Researcher: The target is a DUF1353 domain-containing protein from a Lentisphaerota bacterium, possibly just one domain of it. Its site is a largely hydrophobic helical surface with flanking arginines and an adjoining loop.

The target sequence is MATWKYLLDGDLEHWIADEAAPRFSNPWLMIERDGDGTRIRVRAGYAWDGCTGAPDLPGTRQASCLHDAVYQFAEAIGAASGWSVRAVLRWGDQLFRERMQADGAARPVVWLYFLAVRLFGYAFHAAVRRLRAWRNR

The starting minibinder is QFDKDFETEEELKAYVLEKATEFYEENKNKSPDGDPISDEFIEENPEEAAQFVLSLFDLYLKYKEKQEQ

Computed backbone of the complex, before any changes:
């Protein structure tokens, strides 16, 4: 059985001051309205590899958890919300950037990792789906 | 574009930060608001952005390969 680099020992939450979000809920990921913004929650027990293919620079670890969850469930999010998968992935990339900024990652790091996911997002999406399908069997 | 060996992951991380900082400072004025953290930078500079990202991630992948030997 494959092992994951990280495991959440408590729920990971993030709030954004933007109501424009793809609403979704499953046992692992929730994207819901909360006041005049949006709350994202990834449940304790969720596992991920950090920034796949890249070093885990300071301020990127929790952002990569949120990003991986959106990417893993991107098609289900699209189906539930009516958003295209491309729009869901783009939203996930922006969430990734915002969380790295909130966690104090250096601006060049935020820029580098945002470029990476914007340039190679579909490749990352395919890799996340294949890796999780393999490991969950 | 980058050809450097690292003994520790901490040396790699410091180098990645250094090179990301240099690239950011070189390109921050190519954005309308002076902040290149945007889709506009990618749309206008796709080859430069791709070369930069791939060069740094290739360093990481080579480091990880050496650690597995």
């Amino acid at each position: 059985m494959a092992t994951w680099k990280y495991l959440l020992d408590g729920d990971l939450e993030h709030w954004i001051a933007d109501e424009a979000a793809p609403r979704f809920s499953n046992p692992w990921l929730m994207i819901e309205r909360d006041g005049d913004g949006t709350r994202i929650r990834v449940r304790a027990g969720y596992a991920w590899d950090g920034c796949t293919g890249a070093p885990d620079l300071p301020g990127t670890r929790q952002a990569s958890c949120l990003h991986d969850a959106v990417y893993q469930f991107a098609e289900a999010i699209g189906a539930a919300s009516g958003w295209s998968v491309r729009a869901v992935l783009r939203w996930g990339d922006q969430l990734f950037r915002e969380r790295m900024q909130a966690d104090g990652a250096a601006r060049p790091v935020v820029w580098l990792y945002f470029l990476a996911v914007r340039l190679f997002g579909y490749a990352f999406h395919a890799a996340v789906r294949r890796l999780r399908a393999w490991r969950n069997r | 574009q980058f050809d450097k060996d690292f003994e520790t992951e901490e040396e790699l991380k410091a180098y990645v930060l250094e090179k990301a900082t240099e690239f950011y400072e070189e390109n921050k004025n190519k954005s309308p608001d002076g902040d290149p953290i945007s889709d506009e930078f990618i749309e206008e500079n796709p080859e430069e952005a791709a070369q930069f990202v791939l060069s740094l991630f290739d360093l990481y992948l080579k480091y990880k390969e050496k650690q597995e030997q």

How do they meet?

Modeller: All structures and binding effects here are computed, not measured. The binder's first helix lies against the target's Pro55, Pro108 and Trp111, and its connecting loop also meets Trp111. Its second helix covers Leu112, Leu115, Leu119 and Phe120.

Researcher: In that second helix, Pro46 grazes the target's Leu119 and Ala50 rests against it. What does P46R/A50R do?

Modeller: It is predicted to stabilize the complex and becomes the current lead. Arg46 still only grazes Leu119, while Arg50 reaches both Leu119 and the target's Phe120. Arginine's long hydrocarbon stem may cover them better, though neither replacement is tested alone.

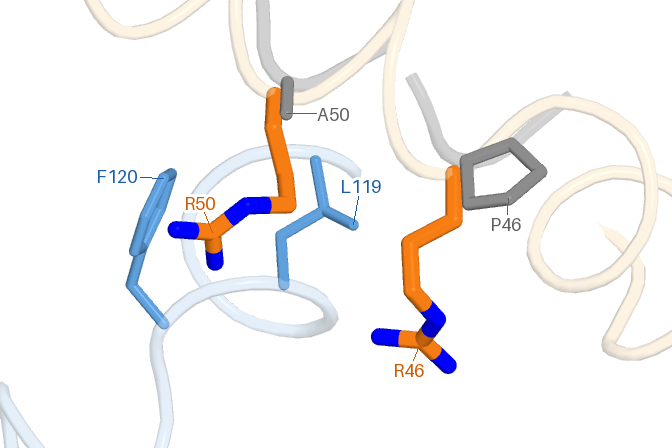
A50R and P46R beside the target's Leu119 and Phe120, with old side chains gray, new ones orange and target residues blue. Here and below, any dashes link polar atoms that lie close in one sampled model; the discussion ignores those that don't recur across predictions.

Researcher: The binder's loop residue Pro36 lies on the target's Trp111. What about P36Y?

Modeller: Predicted binding is unchanged, so the lead stays. Tyr36 finds no lasting partner on the target, which suggests the proline's contact is dispensable here.

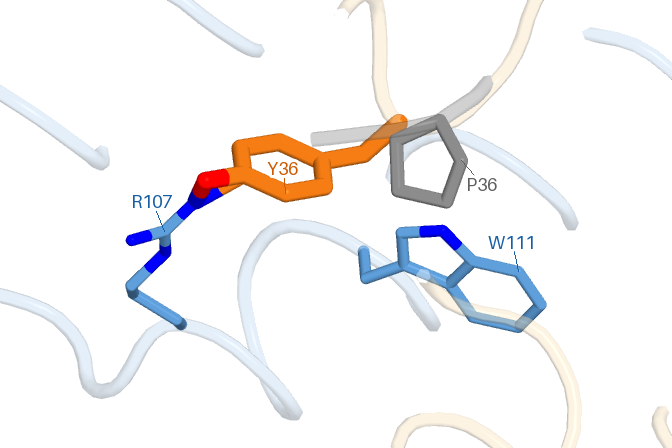
P36Y with the target's Arg107 and Trp111.

Researcher: In the first helix, Lys13 touches the target's Pro55 and Leu57, and Tyr24 touches Arg107, Pro108 and Trp111. How does K13Q/Y24W fare?

Modeller: It ranks far lower. Trp24 keeps the same neighbours, but Gln13 retains only Leu57, and the binder's Leu12 also leaves Pro55. Poorer cover of that proline or an awkwardly bulky tryptophan could be responsible.

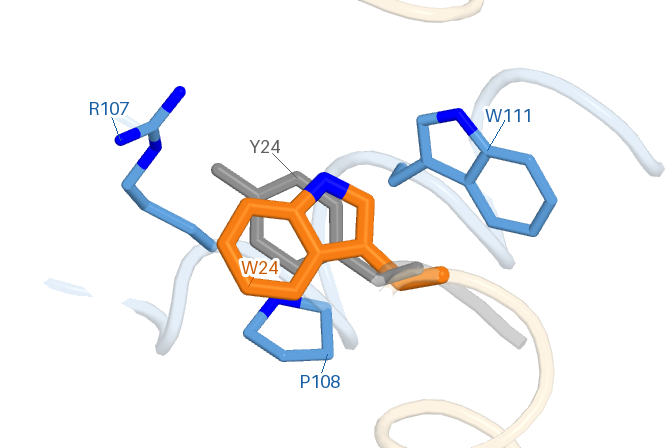
Y24W with the target's Arg107, Pro108 and Trp111.

Researcher: In the second helix, Phe57 contacts the target's Ala54 and Ala116, and Tyr60 lies along Gly53, Ala54 and Pro55. And F57R/Y60H?

Modeller: That mutant ranks about level with the lead. Arg57 shifts to Gly53, while His60 keeps the tyrosine's contacts and hydrogen-bonds to the backbone of Gly53 and Ala54. Exposed loop backbone suits polar partners, but the pair brings no net gain.

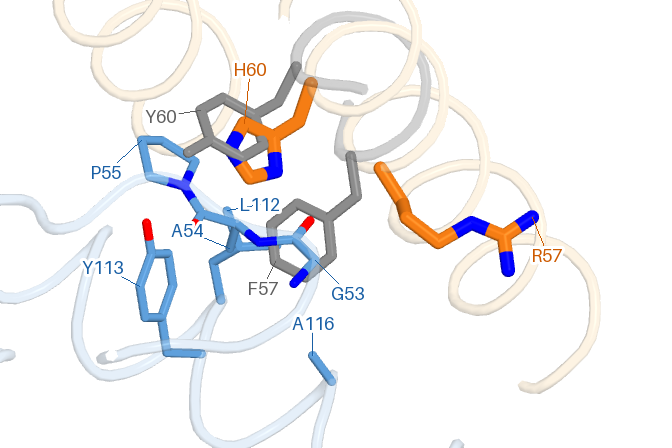
Y60H and F57R near the target's Gly53, Ala54, Pro55 and Ala116.

Researcher: A49L/F57I changes that phenylalanine again, along with Ala49, which sits against the target's Leu115. What happens?

Modeller: Predicted binding is improved, and both replacements carry forward. Leu49 spans the target's Trp111 and Leu115, whereas Ile57 only brushes Gly53 and Phe124. The binder's Pro36 also regains a backbone hydrogen bond to Trp111 seen in the starting design. Leucine plausibly fills hydrophobic space that alanine leaves open, though its share cannot be separated.

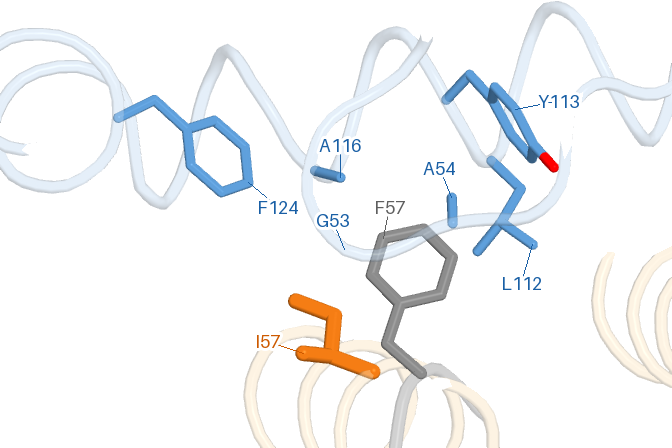
F57I near the target's Gly53, Ala54, Ala116 and Phe124.

Researcher: The loop's Ile37 meets the target's Arg97, Trp111 and Phe114, and Leu56 in the second helix meets Leu112. What of I37L/L56R?

Modeller: It is predicted to destabilize the complex greatly. Leu37 keeps those partners and adds Leu115, and Arg56 still touches Leu112. However, the binder's Leu49 leaves Trp111, and Pro36 loses its hydrogen bond. Placing a charge against Leu112 may be costly, although the loop replacement could contribute too.

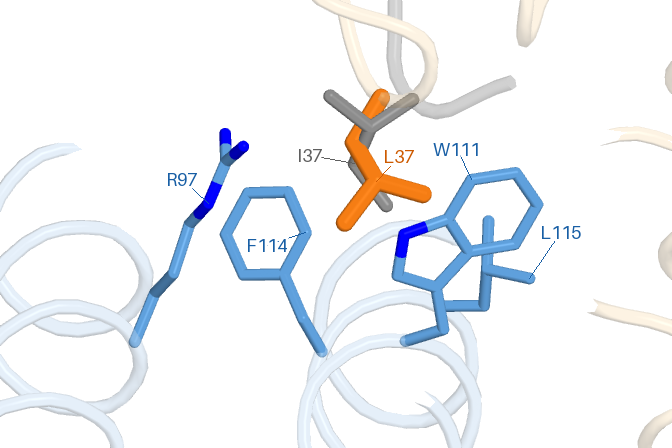
I37L among the target's Arg97, Trp111, Phe114 and Leu115.

Researcher: P36M/I57S replaces the proline bonded to the target's Trp111 and the isoleucine brushing Gly53 and Phe124. Where does it rank?

Modeller: About the same as the lead. Met36 makes no persistent contact, while Ser57 hydrogen-bonds to the backbone of Gly53. The loss and gain may cancel, or both may be minor.

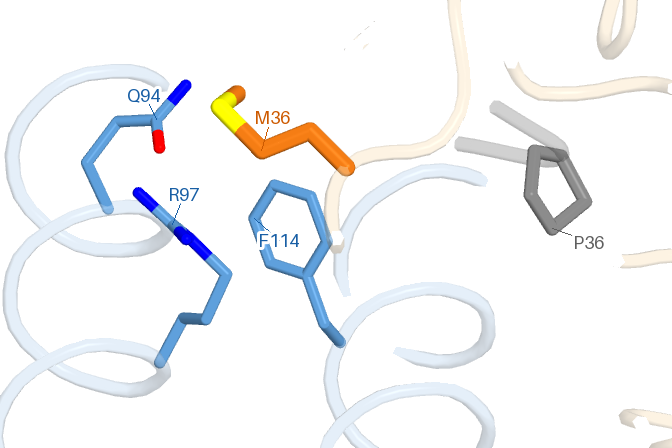
P36M near the target's Gln94, Arg97 and Phe114, with the old binder overlaid on the new pose.

Researcher: Leu12, in the first helix, has only a glancing contact with the target's Pro55. What does L12M give?

Modeller: No real change in predicted binding. Flexible Met12 settles against Pro55, but contacts elsewhere come and go, including a loss between the binder's Leu49 and the target's Trp111. Closer contact here seems insufficient by itself.

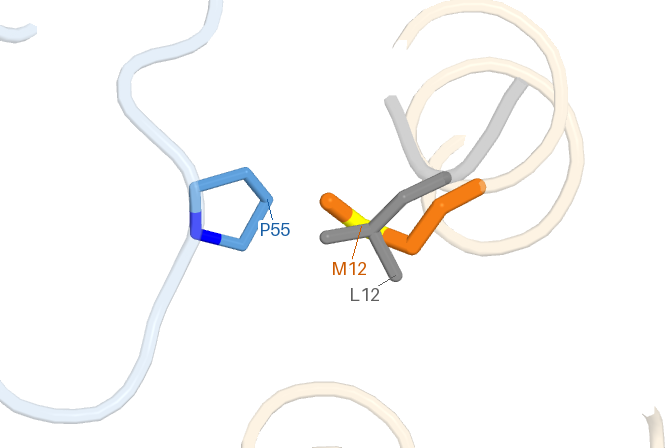
L12M beside the target's Pro55.

Researcher: Back to Ile37, among the target's Arg97, Trp111 and Phe114. What about I37F?

Modeller: This mutant is superior by the score and becomes the current lead. Phe37 keeps those partners and adds the target's Arg107 and Val110. As the sole replacement, it earns the credit. Its broad ring probably suits a patch offering both hydrophobic surface and arginines, which interact well with aromatic faces.

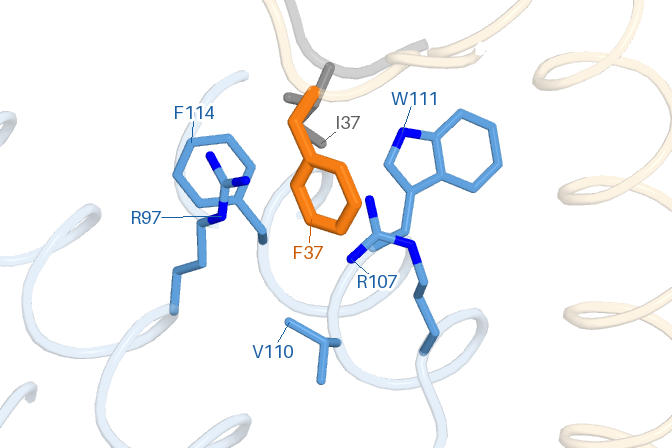
I37F among the target's Arg97, Arg107, Val110, Trp111 and Phe114.

Researcher: With Pro36 on the target's Trp111 and Arg50 across Leu119 and Phe120, how does P36G/R50Y compare?

Modeller: Predicted binding is reduced. Gly36 hardly reaches Trp111, Tyr50 holds only Phe120, and the binder's Phe37 loses the target's Arg107. Other substitutes for Pro36 are tolerated, so the cause may be glycine's particular flexibility or the loss of Arg50's reach.

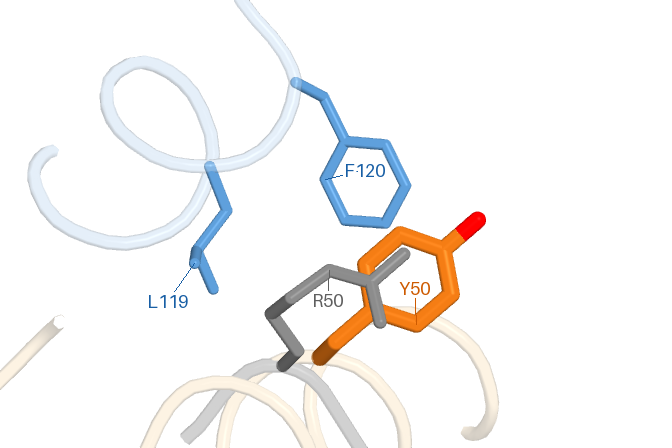
R50Y beside the target's Leu119 and Phe120.

Researcher: Ala20, in the first helix, nestles against the target's Pro108 and Leu112, while Leu54, in the second, touches Phe120. What follows from A20N/L54Y?

Modeller: The mutant ranks lower. Asn20 hydrogen-bonds to the backbone of Pro108 and Tyr54 stays on Phe120, but the binder's Thr21 loses Pro108 and its Phe52 loses Leu112. A larger, polar residue at position 20 may disturb a snug fit, though the tyrosine could also be at fault.

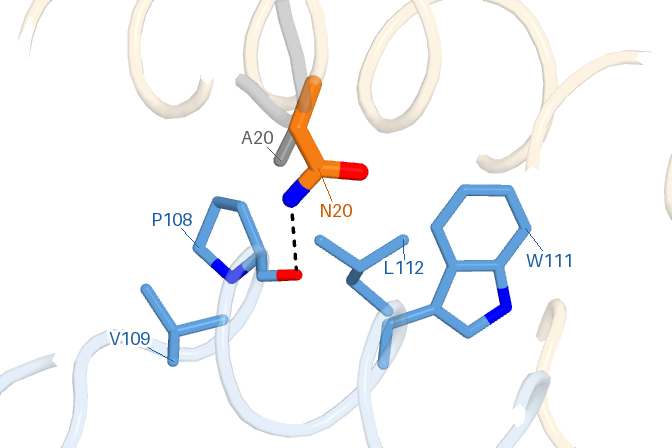
A20N near the target's Pro108, Val109, Trp111 and Leu112.

Researcher: Thr21 touches the target's Pro108, Phe37 occupies the patch around Trp111, and Leu54 meets Phe120. What about T21V/F37Y/L54F?

Modeller: It is inferior by the score. Val21 keeps Pro108, and Tyr37 hydrogen-bonds to the backbone of Arg107 and Trp111. Phe54 scarcely reaches Phe120, and the binder's Asp39 loses its salt bridge to the target's Arg90. Both mutants with a ring at position 54 fall behind, hinting that leucine fits better, but neither isolates it.

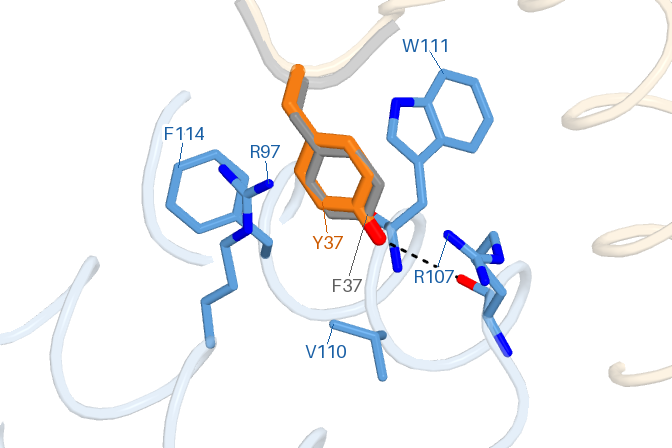
F37Y among the target's Arg97, Arg107, Val110, Trp111 and Phe114.

Researcher: Phe23, in the first helix, lies on the target's Trp111, Asn29 has no regular partner, and Tyr60 lines the target's loop. How does F23M/N29A/Y60H do?

Modeller: It ranks alongside the lead, which stays. Met23 preserves the Trp111 contact, Ala29 remains uninvolved, and His60 again bonds to the backbone of Gly53 and Ala54. Position 23 apparently does not need a ring.

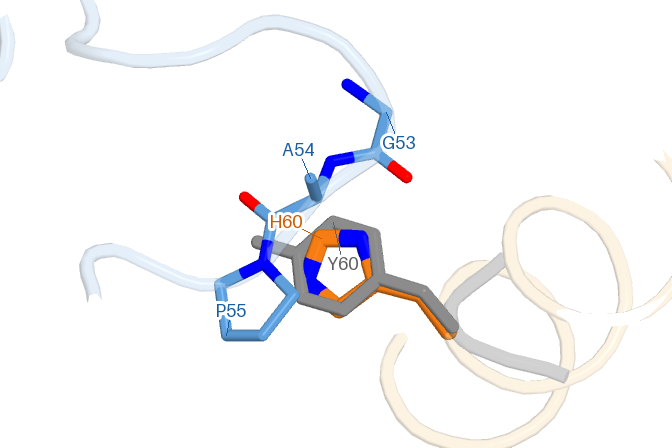
Y60H beside the target's Gly53, Ala54 and Pro55.

Researcher: Y15F/F23K/I57M alters that same Phe23, plus Tyr15, which has no stable target contact, and Ile57, which skims the target's Gly53. What is the result?

Modeller: It ranks higher, and all three replacements enter the lead. Phe15 stays clear of the target, Lys23 lies on Trp111, and Met57 reaches Phe124. The binder's Ile42 adds the target's Phe114 and Leu119, and its Leu12 gains Pro55. Methionine's reach and lysine's compatibility with an aromatic face may both help, but their contributions are unresolved.

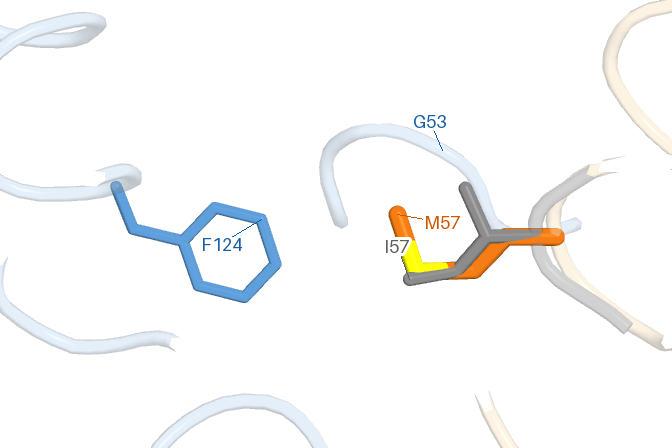
I57M with the target's Gly53 and Phe124.

Researcher: Phe37 contacts the target's Arg97, Arg107, Val110, Trp111 and Phe114. What does F37E do?

Modeller: Predicted binding is essentially unchanged, so phenylalanine stays. Glu37 forms salt bridges with Arg97 and Arg107 and still touches Trp111, while the binder's Asp39 loses its bridge to Arg90. Charge pairing seems to compensate for the lost hydrophobic contact.

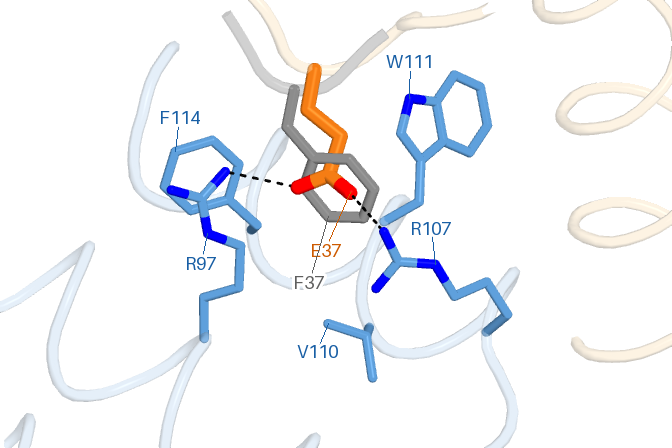
F37E among the target's Arg97, Arg107, Val110, Trp111 and Phe114.

Researcher: Leu17, in the first helix, skims the target's Ala106 and Val109, and Glu65, in the second, makes no consistent contact. And L17I/E65A?

Modeller: The score rates it about equal to the lead. Ile17 now meets the target's Leu57, and Ala65 remains out of contact. Trading one peripheral hydrophobic contact for another appears to matter little.

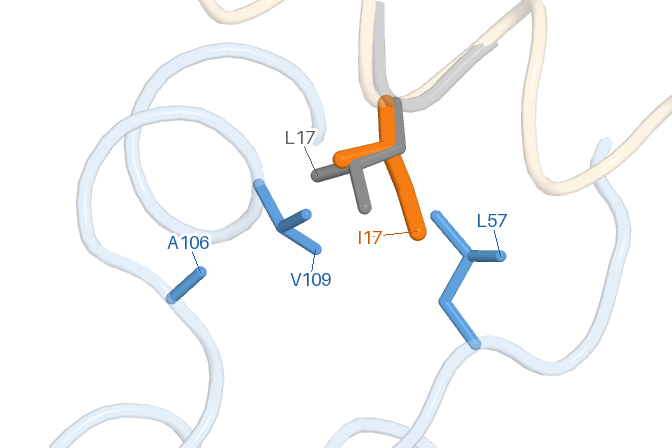
L17I near the target's Leu57, Ala106 and Val109.

Researcher: L17V/T21N changes that leucine together with Thr21, which rests on the target's Pro108. How does it compare?

Modeller: It is predicted neither to stabilize nor to destabilize the complex. Val17 touches the target's Leu57 and Asn21 keeps Pro108, while the binder's Ile42 loses Phe114 and Arg118. Both replaced positions seem fairly tolerant.

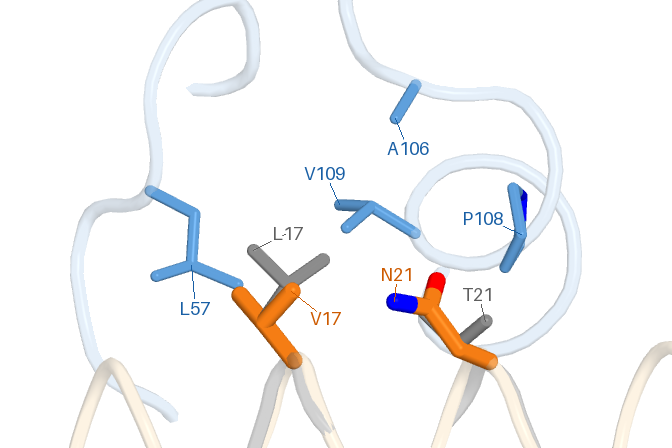
L17V and T21N near the target's Leu57, Ala106, Pro108 and Val109.

Researcher: Which design is best overall?

Modeller: The current lead, which carries Y15F/F23K/I37F/P46R/A49L/A50R/F57M relative to the start. It ranks far higher than the starting design, and its interface is predicted with confidence.

Its sequence is QFDKDFETEEELKAFVLEKATEKYEENKNKSPDGDPFSDEFIEENREELRQFVLSLMDLYLKYKEKQEQ

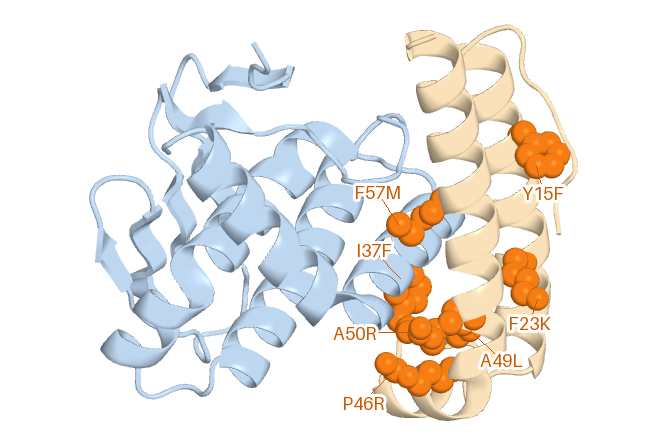
The whole final complex, with the target pale blue, the binder pale orange and side chains that differ from the start as orange spheres.

Researcher: What does this target want from a binder?

Modeller: The predictions favor hydrophobic cover from the target's Pro108 to Phe124, especially around Trp111. The clearest gain is phenylalanine at binder position 37, where glutamate does about as well, apparently by pairing with the target's arginines. Leu49, long-stemmed Arg50 and Met57 come from successful combinations, although position 57 tolerates varied side chains.

The binder's Ile42, Phe52, Val53, Leu54 and Leu56 supply more of that nonpolar surface, alongside a small Ala20. At the edges, its Asp39 pairs with the target's Arg90 and Arg118, Tyr24 hydrogen-bonds to Arg107, and Lys13 and Tyr60 cover Pro55.

The predictions argue against K13Q/Y24W and I37L/L56R most strongly. They also suggest caution with asparagine at binder position 20, rings at 50 or 54, and glycine at 36, each seen only in combination. Extra hydrogen bonds to the target's backbone are no guarantee of better predicted binding.